Q: What is the target?

A: A tRNA-specific adenosine deaminase from a Gammaproteobacteria bacterium.

Q: The target sequence is MNHEFYIKECISLARKSEEYGEIPVGALLLKNNKIISKAHNTSISLSDPTGHAEINVIRDACKKINNYRINNSVLYVSLEPCLMCISAICEARIENVIFGAYADYDKNFQTKFNYVKNRFKLNHTPKFIGGILEEECSLLIKNFFKVKRS

The starting minibinder is QDDIFDLNIRMLAYEFERHPLRTAREILTDRDTRELYDELRPYMKRSGDPAFRRLYRLLERTIRRVRQ

Predicted complex (target, then binder):
Amino acid sequence: MNHEFYIKECISLARKSEEYGEIPVGALLLKNNKIISKAHNTSISLSDPTGHAEINVIRDACKKINNYRINNSVLYVSLEPCLMCISAICEARIENVIFGAYADYDKNFQTKFNYVKNRFKLNHTPKFIGGILEEECSLLIKNFFKVKRS
Amino acid sequence: QDDIFDLNIRMLAYEFERHPLRTAREILTDRDTRELYDELRPYMKRSGDPAFRRLYRLLERTIRRVRQ
């Protein structure tokens, strides 16, 4: 499985959402090695604080398969998932999550996830791999916020 | 639907271009890969995009070679 191919597609989706003034985050969801859903951030355009790429792709995939659990699944996302999206990922029983940019410079995601898992007794533990095409994913986010401040 | 089929075909093309014999063997031996290919096959064969039709012909030729 070439994670870079899928993260590049997430970047393409993120660039599309940027055209609509959205925070540039893209996501793909695979089930049984097949891409079944794609999405990007829609929080601004839909006035929806839950409108993250991960939430959108999970909702679309679940509708397509008529199930709220997505077994044998891989989620690709261009940016480290936030706490809300981690909870949704666990509820959907997604087995693997591959992401691009880390949220923080020190790349402390695994420490944060372990804290949340133990404190909230999460019902499922995905495997996480971060840093795929990290520089490209990070620049997309940084450039978006740089333009907004200008 | 067509955007998702196009994405899966581009993924298949990417894997086939890098590892043509391995991709053909996976189509023959891996249930999930075979089911995906069977779903995509008629779309590629009848596509208006000549690149998809060419990919279909190359994949079928390579699968026949590996099956021997």

Where is the site?

A: It spans the target's helical Phe5, Tyr6 and Glu9, the strand from Lys34 to Lys38, and nearby loop asparagines. Nothing here is measured; all structures and binding effects are computed. Replacements are in the binder, their contacts are on the target, and the parent is the best design so far.

Q: Binder Asp3, Arg10 and Glu39 form salt bridges with target Lys38, Glu9 and Lys34, respectively. Does D3L/R10S/E39D disrupt association?

A: Yes, severely, by prediction, and no reliable pose emerges. Removing two charges and shortening a third probably weakens the pairing.

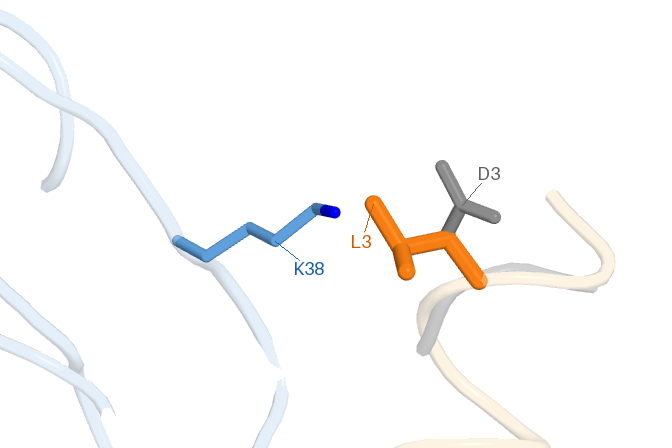
D3L overlaid on the parent's pose near target Lys38, with old side chains gray, new ones orange and target residues blue. Dashes in these pictures mark polar contacts in a single prediction; the discussion ignores those that don't recur across predictions.

Q: Asn8 packs against target Ile35 and hydrogen-bonds to its backbone. Is complex formation favoured or disfavoured by N8I?

A: Strongly disfavoured in the model, with no clear placement. Isoleucine's side chain cannot make that hydrogen bond, which may anchor the helix.

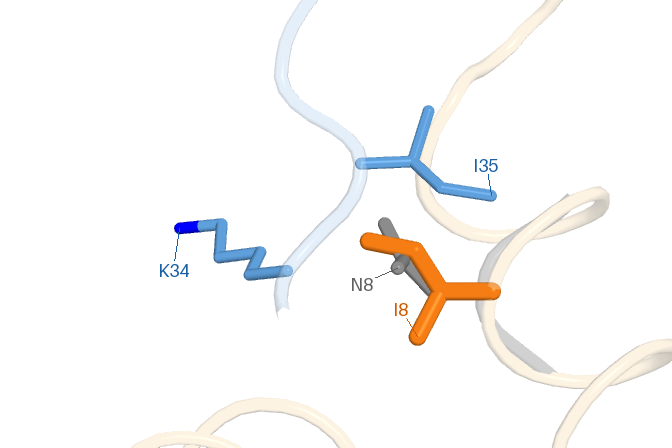
N8I overlaid on the parent's pose beside target Lys34 and Ile35.

Q: Glu39 pairs with target Lys34. Would E39N hurt how the binder sticks?

A: Yes, it's predicted to hurt badly, leaving the pose uncertain. Shorter, neutral asparagine presumably cannot replace the salt bridge.

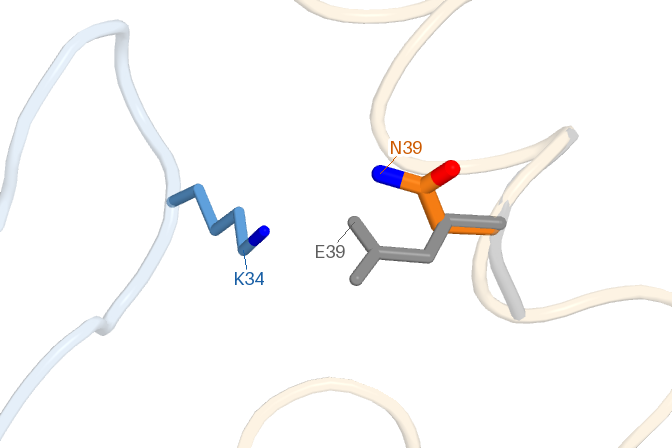
E39N overlaid on the parent's pose near target Lys34.

Q: Leu7 touches target Glu9 and Ile35, Met11 touches Phe5 and Tyr6, and Asp32 touches Asn32. Is L7F/M11K/D32A predicted to bind more weakly than the parent, or more strongly?

A: Much more weakly, the model predicts, with no dependable pose. Added bulk and charge may suit this largely hydrophobic patch poorly.

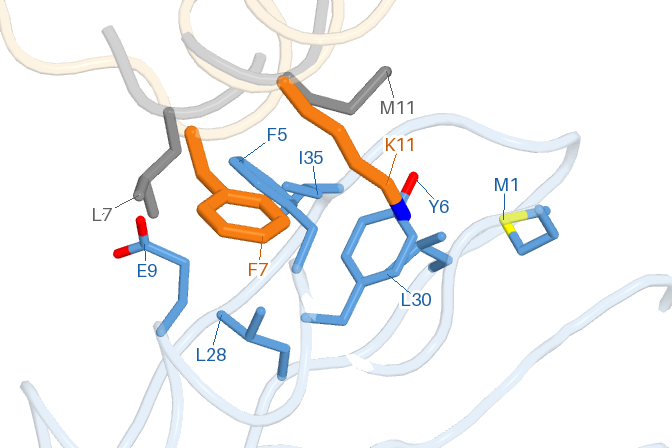
L7F/M11K overlaid on the parent's pose around target Phe5, Tyr6, Glu9 and Ile35.

Q: Asp3 packs and pairs with target Lys38. Which way does D3P shift predicted affinity?

A: Neither way; predicted affinity is about unchanged, and the parent stays. Proline only grazes Lys38, so this salt bridge looks dispensable.

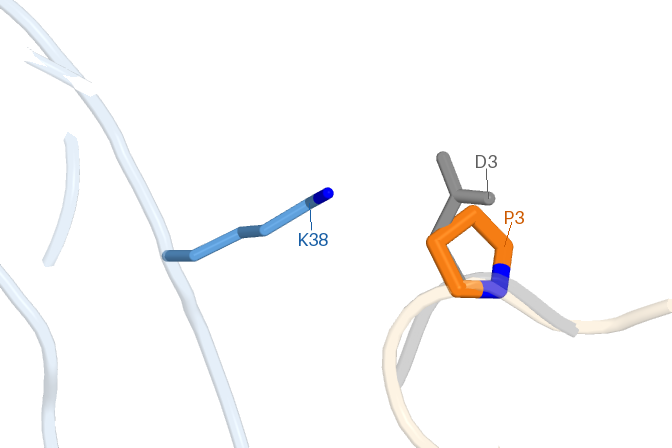
D3P beside target Lys38.

Q: Ile4 rests on target Ile35, Ser37 and Lys38. Tyr14 touches Phe5 and hydrogen-bonds to Asn2, while Asp30 has no lasting contact. Is predicted binding lower or higher after I4P/Y14L/D30E?

A: Far lower, as modelled, with no settled pose. Proline could distort the helix, and leucine lacks tyrosine's ring and hydroxyl.

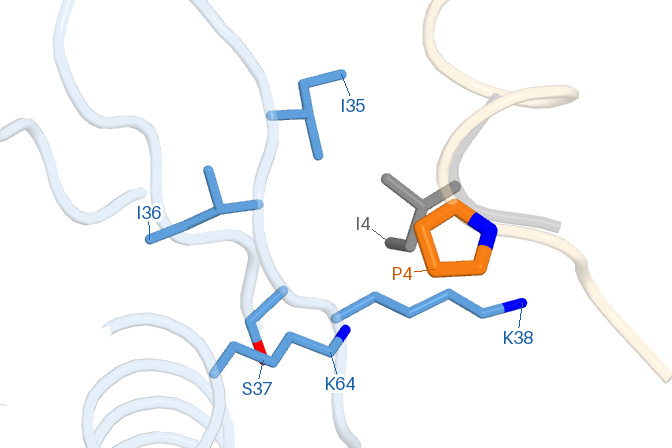
I4P overlaid on the parent's pose near target Ile35, Ser37 and Lys38.

Q: Asn8 bonds to the backbone of target Ile35. Does N8Y disrupt association?

A: Yes, the model predicts major disruption and finds no convincing pose. Tyrosine can hydrogen-bond, but its hydroxyl probably reaches too far to mimic asparagine.

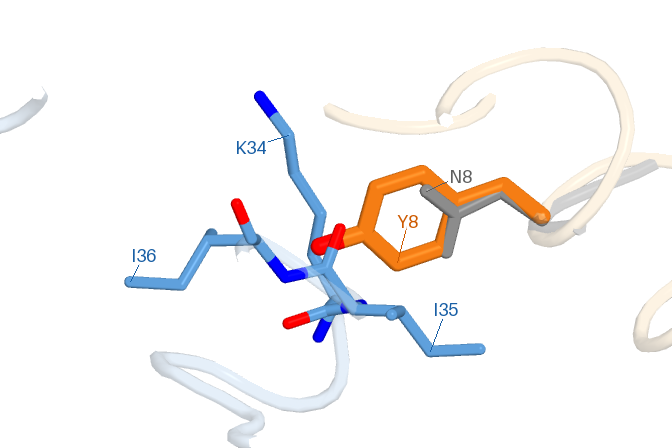
N8Y overlaid on the parent's pose beside target Lys34, Ile35 and Ile36.

Q: Met11 lies against target Phe5 and Tyr6. Is complex formation favoured or disfavoured by M11A?

A: Strongly favoured, by prediction, making this the parent. Alanine touches the same rings, so the contacts alone don't explain it. A small, helix-friendly residue may let the helix seat better.

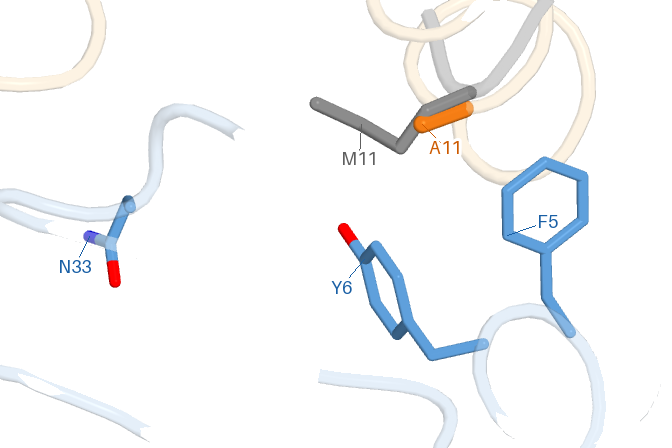
M11A beside target Phe5, Tyr6 and Asn33.

Q: Ala11 meets those rings, while Leu36 packs on target Lys34 and Glu39 pairs with it. Would A11R/L36F/E39A hurt how the binder sticks?

A: Yes, it's predicted to hurt greatly, and the placement becomes unreliable. Arginine may crowd the rings, though losing Glu39's charge could suffice.

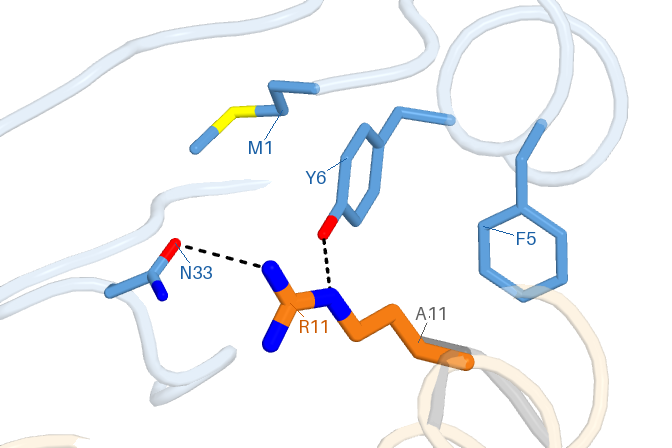
A11R near target Phe5 and Tyr6.

Q: In this parent, Asp32 touches target Asn32 and hydrogen-bonds to Asn72. Is D32R expected to bind more weakly or more strongly?

A: More weakly, by prediction. Arginine keeps the Asn32 contact but loses the hydrogen bond. Its length and positive charge may also suit this lysine-rich surface poorly.

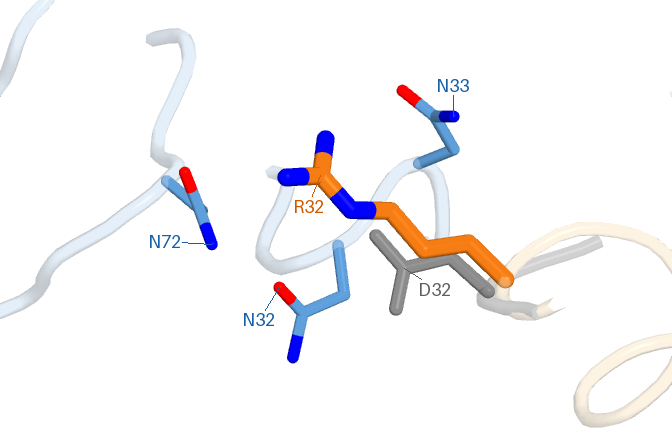
D32R among target Asn32, Asn33 and Asn72.

Q: Gln1 has no stable contact, Ile4 packs on the target strand, and Arg10 touches Phe5 and pairs with Glu9. Which way does Q1M/I4A/R10N shift computed affinity?

A: Sharply downward, by prediction, with no trustworthy pose. Reduced strand packing, the missing charge, or both could be responsible.

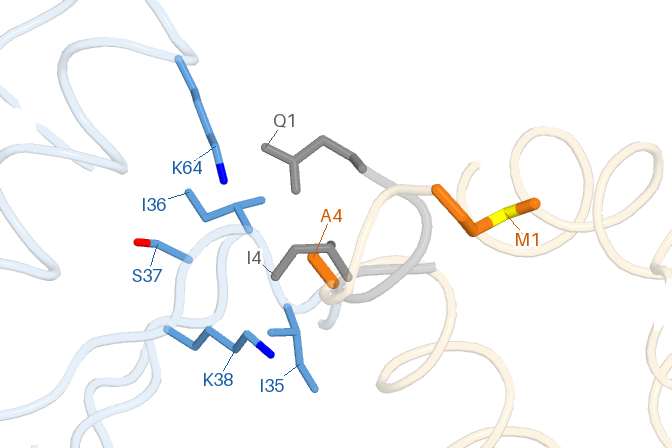
Q1M/I4A near target Ile35, Ser37 and Lys38.

Q: Ile4 covers target Ile35, Ser37 and Lys38, Ala11 meets Phe5 and Tyr6, and Leu58 makes no steady contact. Is modelled binding lower or higher after I4F/A11M/L58E?

A: Lower, as computed. Phe4 trades Ile35 for Ile36, Met11 touches both rings, and Glu58 stays off the target. Restoring methionine plausibly gives back the earlier gain, though its effect isn't isolated here.

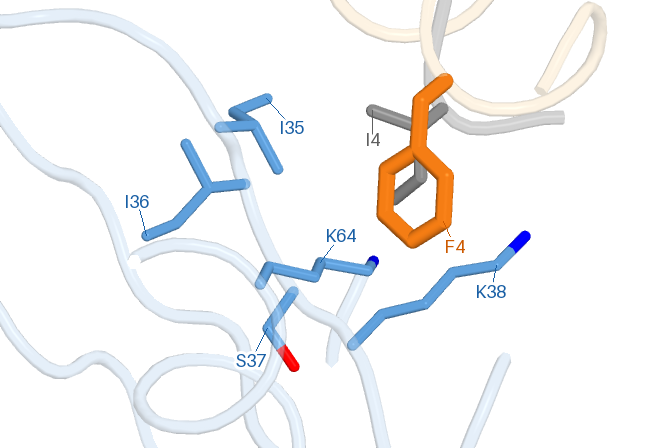
I4F beside target Ile35, Ile36, Ser37 and Lys38.

Q: Tyr14 contacts target Asn2 and Phe5, Glu15 brushes Asn2, and Leu36 lies on Lys34. Does Y14S/E15L/L36Q disrupt association?

A: Yes, predicted association weakens. Ser14 still hydrogen-bonds to Asn2 and touches Phe5, but no longer packs on Asn2. Leu15 and Gln36 keep the old contacts. Less hydrophobic coverage at 14 and 36 may be the cost.

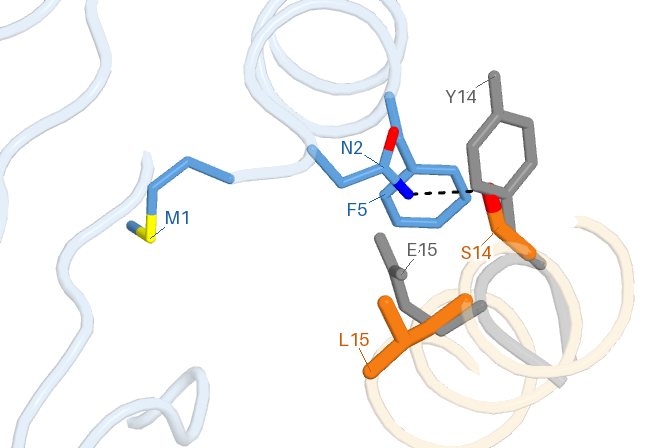
Y14S/E15L near target Met1, Asn2 and Phe5.

Q: Leu7 touches target Glu9 and Ile35, Tyr14 meets Asn2 and Phe5, and Asp32 meets Asn32 and Asn72. Is complex formation favoured or disfavoured by L7E/Y14M/D32S?

A: Heavily disfavoured in the model, with no clear pose. Glu7 might be repelled by target Glu9, though the other replacements could contribute.

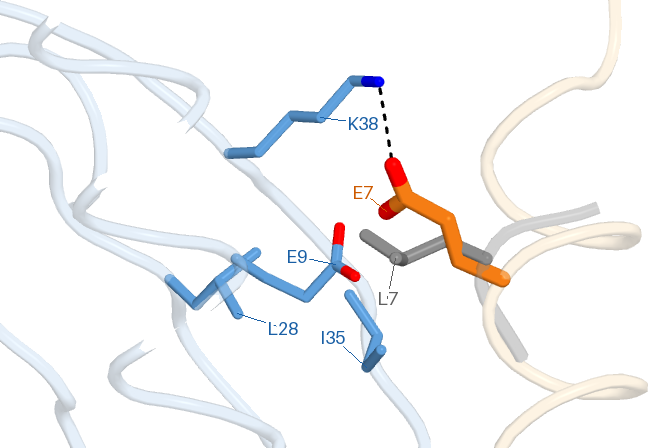
L7E near target Glu9, Leu28, Ile35 and Lys38.

Q: Leu21 has no regular contact, Asp32 contacts target Asn32 and Asn72, and Thr33 skims Asn33. Would L21E/D32N/T33D hurt how the binder sticks?

A: No, it's predicted to help, and this becomes the parent. Asp33 hydrogen-bonds to target Asn33, while Glu21 stays off the target. Binder Asn32 still touches target Asn32 but loses the Asn72 bond, so that bond seems inessential. The new bond may help, but no single replacement can be credited.

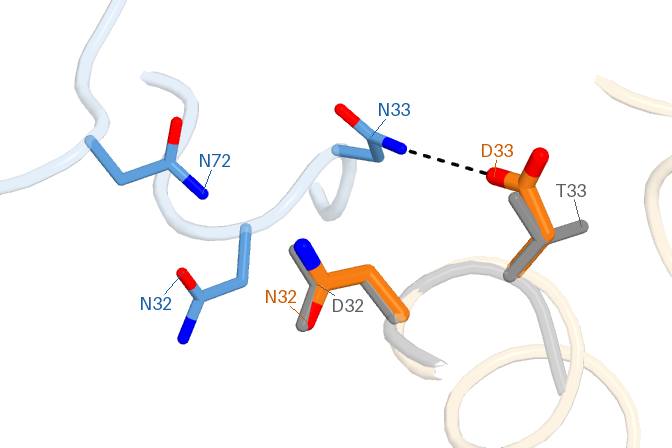
D32N/T33D among target Asn32, Asn33 and Asn72.

Q: Asn8 bonds to target Ile35, Arg10 contacts Phe5 and Glu9, and Glu15 grazes Asn2. Is N8F/R10W/E15D predicted to bind more weakly or more strongly?

A: Much more weakly, as modelled, and the pose is unresolved. These aromatics can reproduce neither the backbone bond nor the salt bridge, a plausible cause.

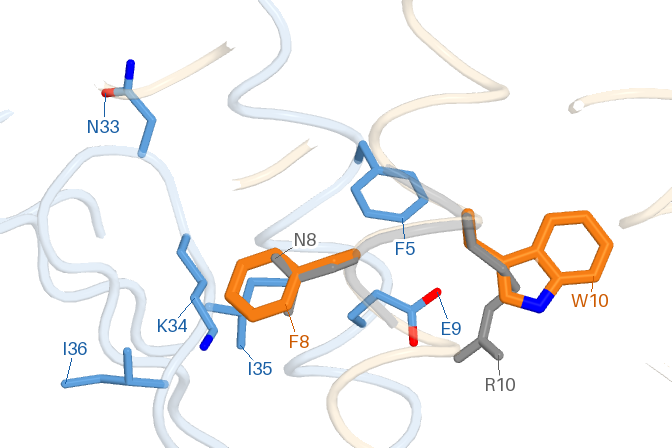
N8F/R10W overlaid on the parent's pose near target Phe5, Glu9 and Ile35.

Q: Which design is best overall?

A: The one carrying M11A/L21E/D32N/T33D, predicted to bind far better than the start, with a confidently modelled interface.

Its sequence is QDDIFDLNIRALAYEFERHPERTAREILTDRNDRELYDELRPYMKRSGDPAFRRLYRLLERTIRRVRQ

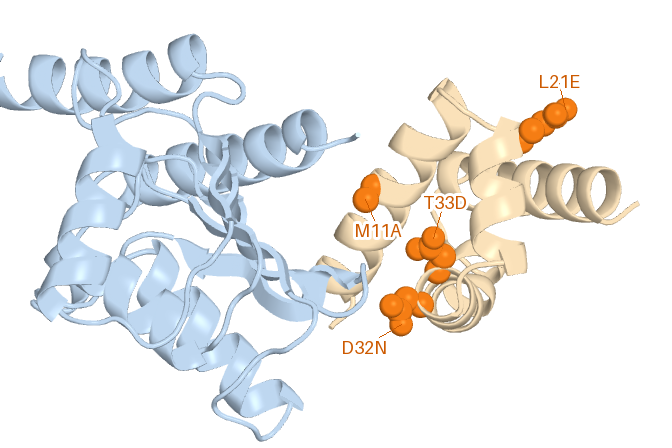
The final complex, with the target pale blue, the binder pale orange and side chains changed from the start as orange spheres.

Q: What does this target want from a binder?

A: The predictions favour asparagine at binder position 8 for the backbone of target Ile35, alanine at 11 against Phe5 and Tyr6, and glutamate at 39 for Lys34. Single replacements support all three.

On less direct evidence, they favour aliphatic Ile4 and Leu7 along the target strand, Arg10 opposite Glu9, Tyr14 over Asn2 and Phe5, and Leu36 against Lys34. Small polar residues at binder positions 32 and 33 appear to suit the target's asparagine loop, while position 3 can spare its charge.

They argue against hydrophobic or aromatic residues at 8, long side chains at 11, arginine at 32 and giving up the acid at 39.